User: A loop tyrosine lies among leucines and glutamates on the C-type lectin domain of human lymphocyte antigen 75. How does this nanobody meet that surface?

Target: NNGFCYLLVNESNSWDKAHAKCKAFSSDLISIHSLADVEVVVTKLHNEDIKEEVWIGLKNINIPTLFQWSDGTEVTLTYWDENEPNVPYNKTPNCVSYLGELGQWKVQSCEEKLKYVCK

Starting nanobody: EVQLVESGGGLVQPGGSLTLSCAASGSISNIFRMAWYRQAPGKKRELVAGIFGSGIKGYMDSVKGRFTISRDNAKNSVYLQMNSLRAEDTAVYYCTADLPGASGTYYPRYWGQGTLVTVSS

Predicted structure:
């Protein structure tokens, strides 16, 4: 896709730990900016037989309705699952998972231990 | 506007098979993904399978290996072949089409009327 290599990390970590691990590889948790990006991740997870949710680089911090990419890039495309984003009342931060081969996004507790994709 | 018409639901015994069909018409050029959702009584609606414009397919874990989604571009139709059916597959199945909404949001904007699948001995 636009020149980036994507790395699926088959180790389950909280969002913050996953983010730190990606940074240690001189990368970041994946950001998604096009339909092609969605399809690349779906294909990657399919080829690795990963059926469960994985972390992506999207979270809110101070404002429950404002999600931002960890790499600082603009949110230009979203692909939420039905009834998402489902943000708990008055609770921040909330993190975002990618729903395996299905490609849609879900709000999750940042403490959940999930596999993740770095770019 | 997109119109989606499902067919193929019915009553089947456990271990049996059904094929669901979904015909799309209207302004279909911008469809990113066509998908099947299902909703059993008293349960949340869930995404079962999808096929992207590129032809890439995805499945929920519990149906992988048993269900196959396919597309016939000449007929603008999507099919769900359901094999080795179980009682837990009993639900109303909906065909959907994901299109862009305002501000770059993509979601299943169009839904069919639903077709009932009952798996019962």
């Amino acid at each position: 896709n636009n020149g980036f290599c994507y790395l699926l990390v088959n180790e389950s970590n909280s969002w913050d730990k996953a983010h730190a691990k990606c940074k240690a590889f001189s990368s970041d948790l994946i950001s998604i900016h096009s339909l092609a990006d969605v399809e690349v991740v779906v294909t990657k997870l399919h080829n690795e037989d990963i059926k469960e949710e994985v972390w992506i680089g999207l979270k809110n911090i101070n404002i429950p309705t404002l999600f931002q990419w960890s790499d600082g890039t603009e949110v230009t495309l979203t692909y939420w699952d039905e009834n998402e984003p489902n943000v708990p009342y008055n609770k921040t931060p909330n993190c975002v998972s990618y729903l395996g081969e299905l490609g849609q996004w879900k709000v999750q507790s940042c403490e959940e231990k999930l596999k993740y994709v770095c770019k | 506007e997109v119109q989606l018409v499902e067919s193929g639901g019915g009553l089947v015994q456990p271990g049996g098979s059904l094929t669901l069909s979904c015909a799309a018409s209207g302004s279909i050029s911008n469809i990113f993904r066509m998908a099947w959702y299902r909703q059993a009584p008293g349960k949340k609606r869930e995404l079962v399978a999808g096929i992207f414009g590129s032809g890439i397919k995805g499945y929920m874990d519990s149906v992988k290996g048993r269900f196959t989604i396919s597309r016939d571009n000449a007929k603008n139709s999507v099919y769900l072949q359901m094999n080795s059916l179980r009682a837990e597959d009993t639900a109303v199945y909906y065909c959907t089409a994901d299109l862009p909404g305002a501000s770059g949001t993509y979601y299943p904007r169009y839904w069919g009327q639903g077709t009932l699948v009952t798996v019962s001995s």

Advisor: That tyrosine, Tyr79, contacts the binder's Phe32 and Arg33 in CDR1, and Asp98 and Tyr106 in CDR3. CDR2 meets the target helix carrying Glu39 and Val42. Numbering is sequential along each chain, without an antibody scheme. Every structure and binding effect here is predicted by computer, not measured.

User: With this as the template, our running best, what does phenylalanine in place of Tyr107 do?

Advisor: Predicted affinity is essentially unchanged, so the template stays. This CDR3 tyrosine only grazes target Tyr79, whereas phenylalanine rests against Leu35, Leu77 and Tyr79. The pose shifts, however, costing a salt bridge to target Glu82 and a hydrogen bond to Glu39, which may cancel the gain.

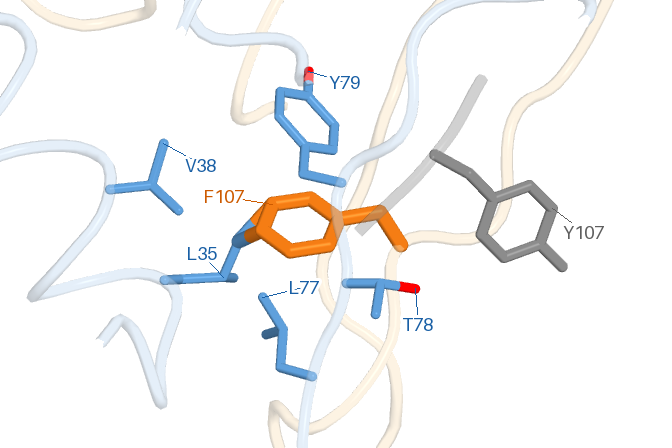
Phenylalanine (orange) in place of Tyr107 (gray, old binder overlaid on the new pose), with target Leu35, Leu77 and Tyr79 in blue. Each close-up shows one of several predicted models, with close polar atoms joined by dashes; the discussion ignores those that don't recur across predictions.

User: And arginine in place of Ser54, in CDR2?

Advisor: Predicted affinity falls steeply. Serine hydrogen-bonds to target Glu39. Arginine could pair with that acid in principle, but the mutant has no reliable pose, so poor room for a long side chain is only a guess.

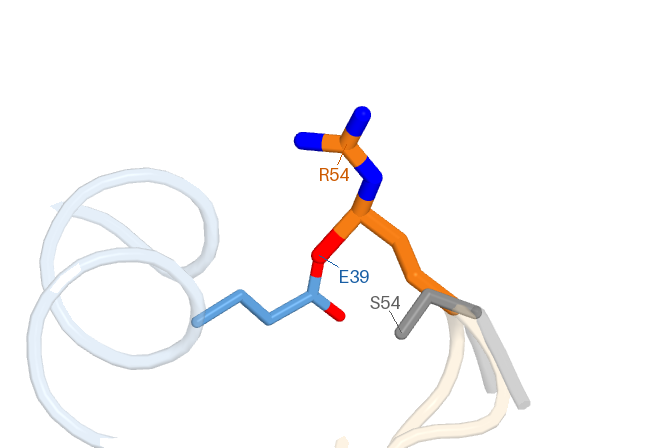
Arginine in place of Ser54, with target Glu39.

User: What about glutamine in place of nearby Ile56?

Advisor: This also brings a large fall in predicted affinity. Isoleucine lightly brushes target Glu39, Val42 and Thr43, and with glutamine the complex cannot be placed confidently. Those faint contacts hardly explain so large an effect.

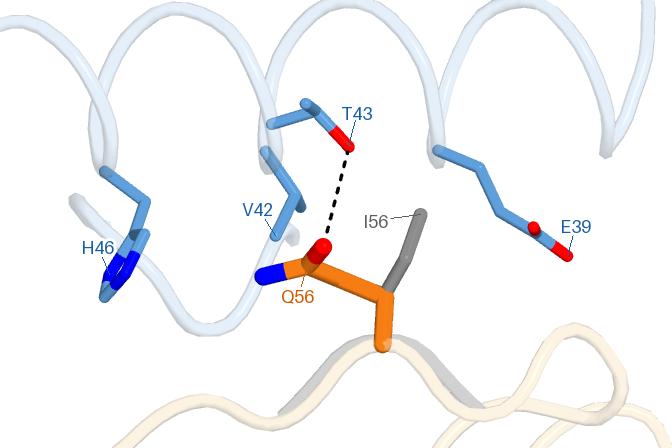
Glutamine in place of Ile56, with target Glu39, Val42, Thr43 and His46.

User: What happens with lysine in place of Arg33?

Advisor: Predicted affinity rises sharply, and this mutant becomes the template. Lysine gives up arginine's hydrogen bond to target Tyr79 but keeps those to Gln104 and the Leu102 backbone. The binder's framework gains contacts with target Glu82 and Asn83, while some with Glu39, Lys51 and Glu101 disappear. The smaller charged tip may let the nanobody settle more favorably.

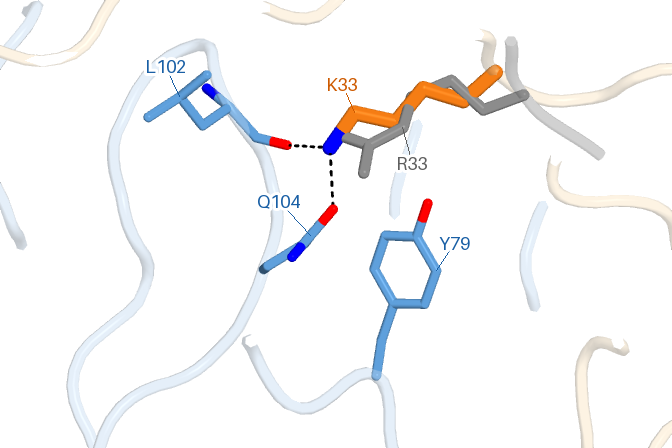
Lysine in place of Arg33, with target Tyr79, Leu102 and Gln104.

User: And alanine in place of Lys57, in CDR2?

Advisor: Predicted affinity rises, and the mutation is carried forward. Either residue scarcely reaches target Glu101, so the benefit may be indirect: the binder's Lys64 gains a hydrogen bond to the backbone of target Lys51.

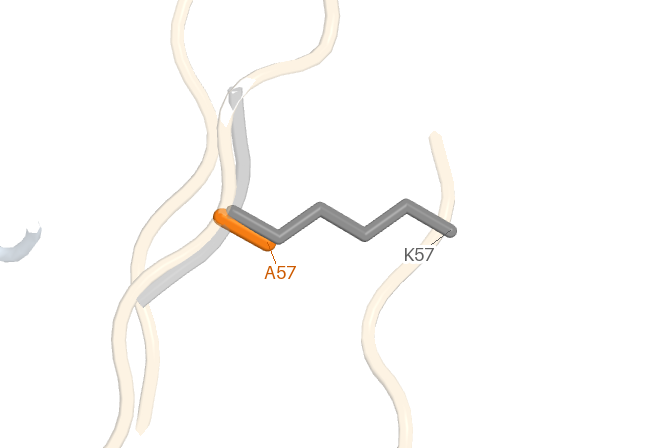
Alanine in place of Lys57, with no target residue close enough to draw.

User: How does phenylalanine in place of Tyr107 fare on this template?

Advisor: Here predicted affinity falls, so tyrosine stays. It already lies against target Tyr79. Phenylalanine adds Leu35, but the binder's Pro100 and Thr105 lose their contacts with target Leu35 and Thr76, respectively. A mutation that is neutral on one template can apparently be costly on another.

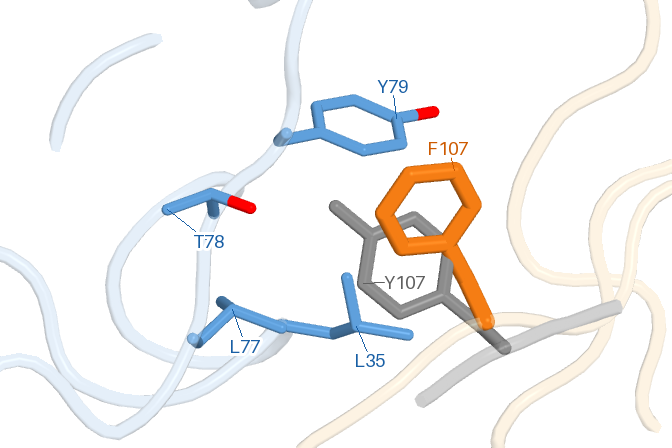
Phenylalanine in place of Tyr107, with target Leu35, Leu77, Thr78 and Tyr79.

User: What about leucine in place of Lys33?

Advisor: Predicted affinity falls a long way. Lysine leans on target Tyr79 and hydrogen-bonds to Leu102 and Gln104, whereas leucine's side chain cannot form such bonds and only skims Tyr79. The pose shifts, and binder Phe32 leaves target Val38 and Tyr79, suggesting that those bonds position the nanobody.

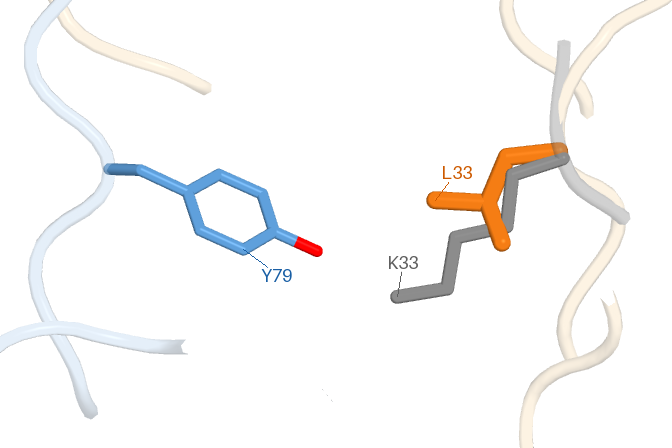
Leucine in place of Lys33 near target Tyr79, with the old binder overlaid on the new pose.

User: In CDR3, what does alanine in place of Pro100 do?

Advisor: There is a slight rise in predicted affinity, and alanine joins the template. Most of proline's contact with target Leu35 goes, but binder Gly104 gains a backbone-to-backbone hydrogen bond with that leucine. Removing the rigid ring may let the loop adjust.

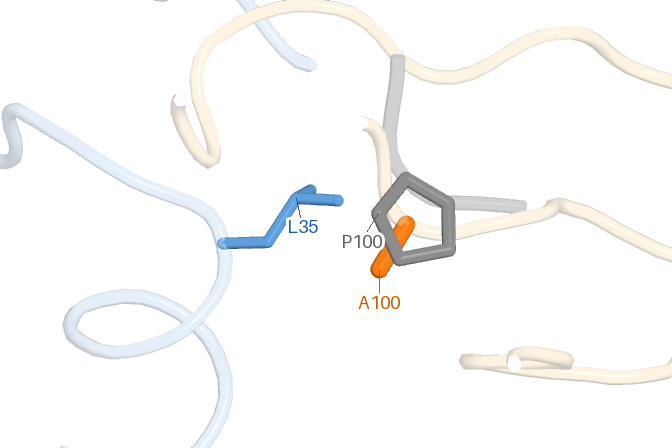
Alanine in place of Pro100, with target Leu35.

User: And valine in place of that Ala100?

Advisor: Predicted affinity rises a little further, making this mutant the template. Valine restores packing against target Leu35, plausibly supplying hydrophobic contact without proline's constraint. Binder Tyr107 does lose a hydrogen bond to the backbone of target Thr78.

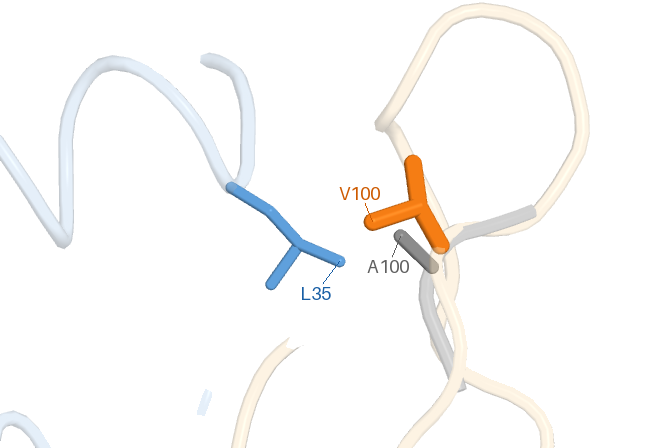
Valine in place of Ala100, with target Leu35.

User: What comes of isoleucine in place of Tyr107?

Advisor: Predicted affinity falls heavily. Both residues contact target Leu35, Leu77 and Tyr79, but the mutant loses Gly104's backbone bond to target Leu35 and Thr105's contact with target Thr76. Despite gains elsewhere, a branched side chain may support CDR3 less well than a flat ring.

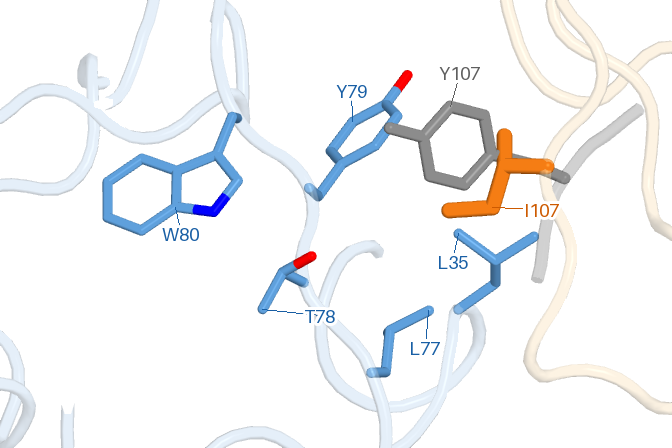
Isoleucine in place of Tyr107, with target Leu35, Leu77 and Tyr79.

User: And phenylalanine in place of Lys33?

Advisor: The fall in predicted affinity is large. The nanobody adopts a different pose, with phenylalanine against target Ile61, Ile63 and Leu66. As with leucine, losing the hydrogen bonds to target Leu102 and Gln104 probably removes an anchor.

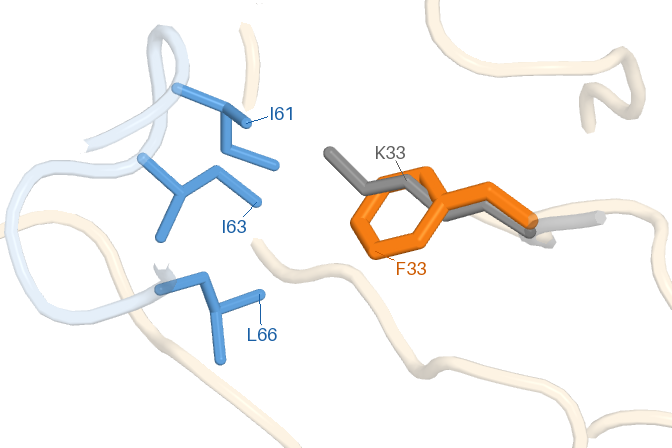
Phenylalanine in place of Lys33 near target Ile61, Ile63 and Leu66, with the old binder overlaid on the new pose.

User: How about leucine in place of Thr105, in CDR3?

Advisor: Predicted affinity holds about level, and the template keeps threonine. Both sit against target Thr76, so the binder's hydroxyl here seems dispensable. Elsewhere, a salt bridge to target Glu82 appears and the hydrogen bond to target Lys51 goes.

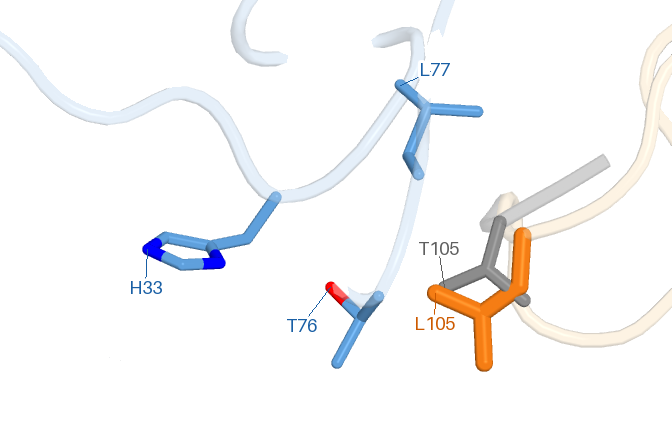
Leucine in place of Thr105, with target His33, Thr76 and Leu77.

User: What does histidine in place of Phe32 do?

Advisor: Predicted affinity falls sharply. Phenylalanine spans target Leu35, Val38, Glu39 and Tyr79, while histidine keeps only Leu35 and Glu39. CDR3 also loses contacts with target Leu35 and Thr76. The smaller, more polar ring probably fills this largely hydrophobic patch poorly.

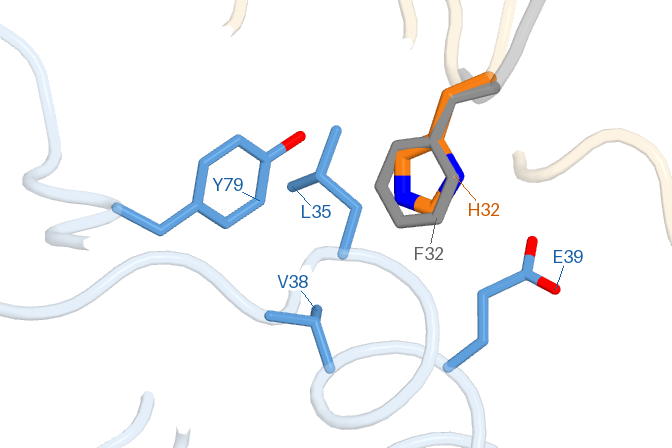
Histidine in place of Phe32, with target Leu35, Val38, Glu39 and Tyr79.

User: And histidine in place of Ile56?

Advisor: For this mutant, predicted affinity falls far below the template's. Isoleucine now nestles against target Val42, Thr43, His46 and Glu101, whereas histidine yields no trustworthy pose. Together with the glutamine result, that suggests a preference for a nonpolar, aliphatic side chain.

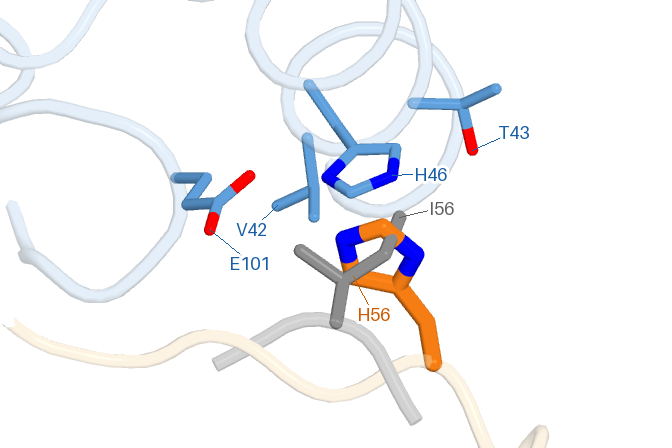
Histidine in place of Ile56, with target Val42, Thr43, His46 and Glu101.

User: What about glutamine in place of Val100?

Advisor: Predicted affinity falls slightly, so valine remains. Glutamine still contacts target Leu35, and the hydrogen bond from binder Tyr107 to target Thr78 returns. The position seems tolerant, with valine perhaps the better match for a greasy neighbor.

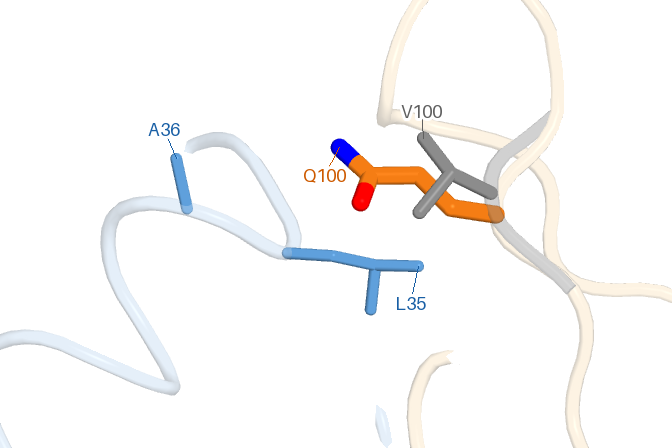
Glutamine in place of Val100, with target Leu35 and Ala36.

User: And aspartate in place of Thr105?

Advisor: Predicted affinity falls greatly. Threonine's packing on target Thr76 gives way to glancing contacts with His33, Ser34, Thr76 and Leu77. Since leucine is tolerated, the likely trouble is lost packing and a charge with no good partner.

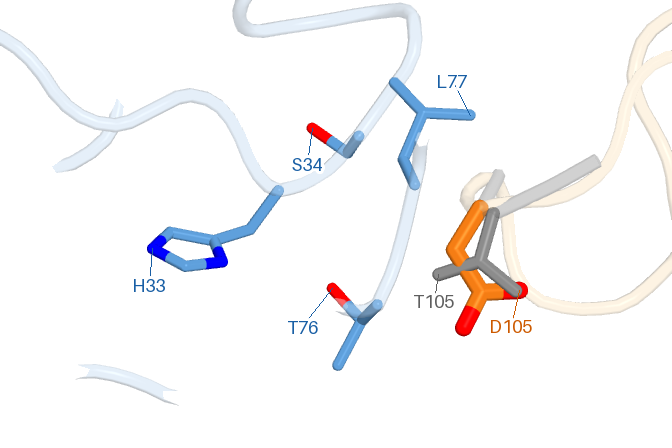
Aspartate in place of Thr105, with target His33, Ser34, Thr76 and Leu77.

User: Which design comes out best, and what does this target want?

Advisor: The best carries lysine in place of Arg33, alanine in place of Lys57 and valine in place of Pro100. Its interface is confidently modelled, and its predicted affinity is far above the starting nanobody's.

Final nanobody: EVQLVESGGGLVQPGGSLTLSCAASGSISNIFKMAWYRQAPGKKRELVAGIFGSGIAGYMDSVKGRFTISRDNAKNSVYLQMNSLRAEDTAVYYCTADLVGASGTYYPRYWGQGTLVTVSS

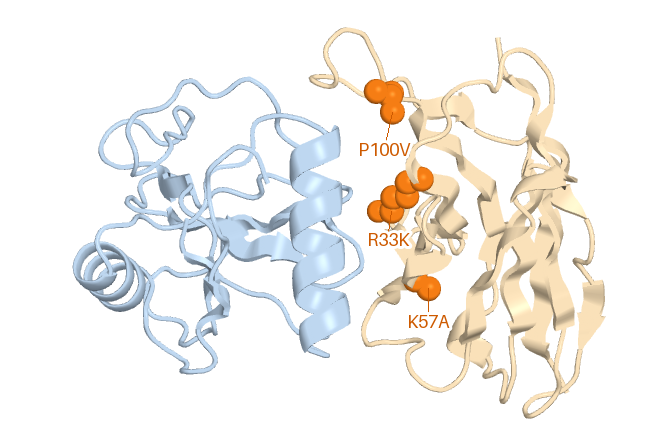
The final complex, with the target pale blue, the binder pale orange and the changed side chains Lys33, Ala57 and Val100 as orange spheres.

The predictions favor aromatic Phe32 and Tyr107 against the target's Leu35 and Tyr79, and aliphatic Ile56 against its helix around Val42. Binder position 33 does best with lysine, donating hydrogen bonds to target Gln104 and the Leu102 backbone. Alanine is preferred to lysine at binder position 57, valine has a small edge at 100, and threonine or leucine suits 105.

On the binder, they argue against hydrophobic residues at 33, histidine at 32, polar replacements at 56, arginine at 54, aspartate at 105, and phenylalanine or especially isoleucine at 107.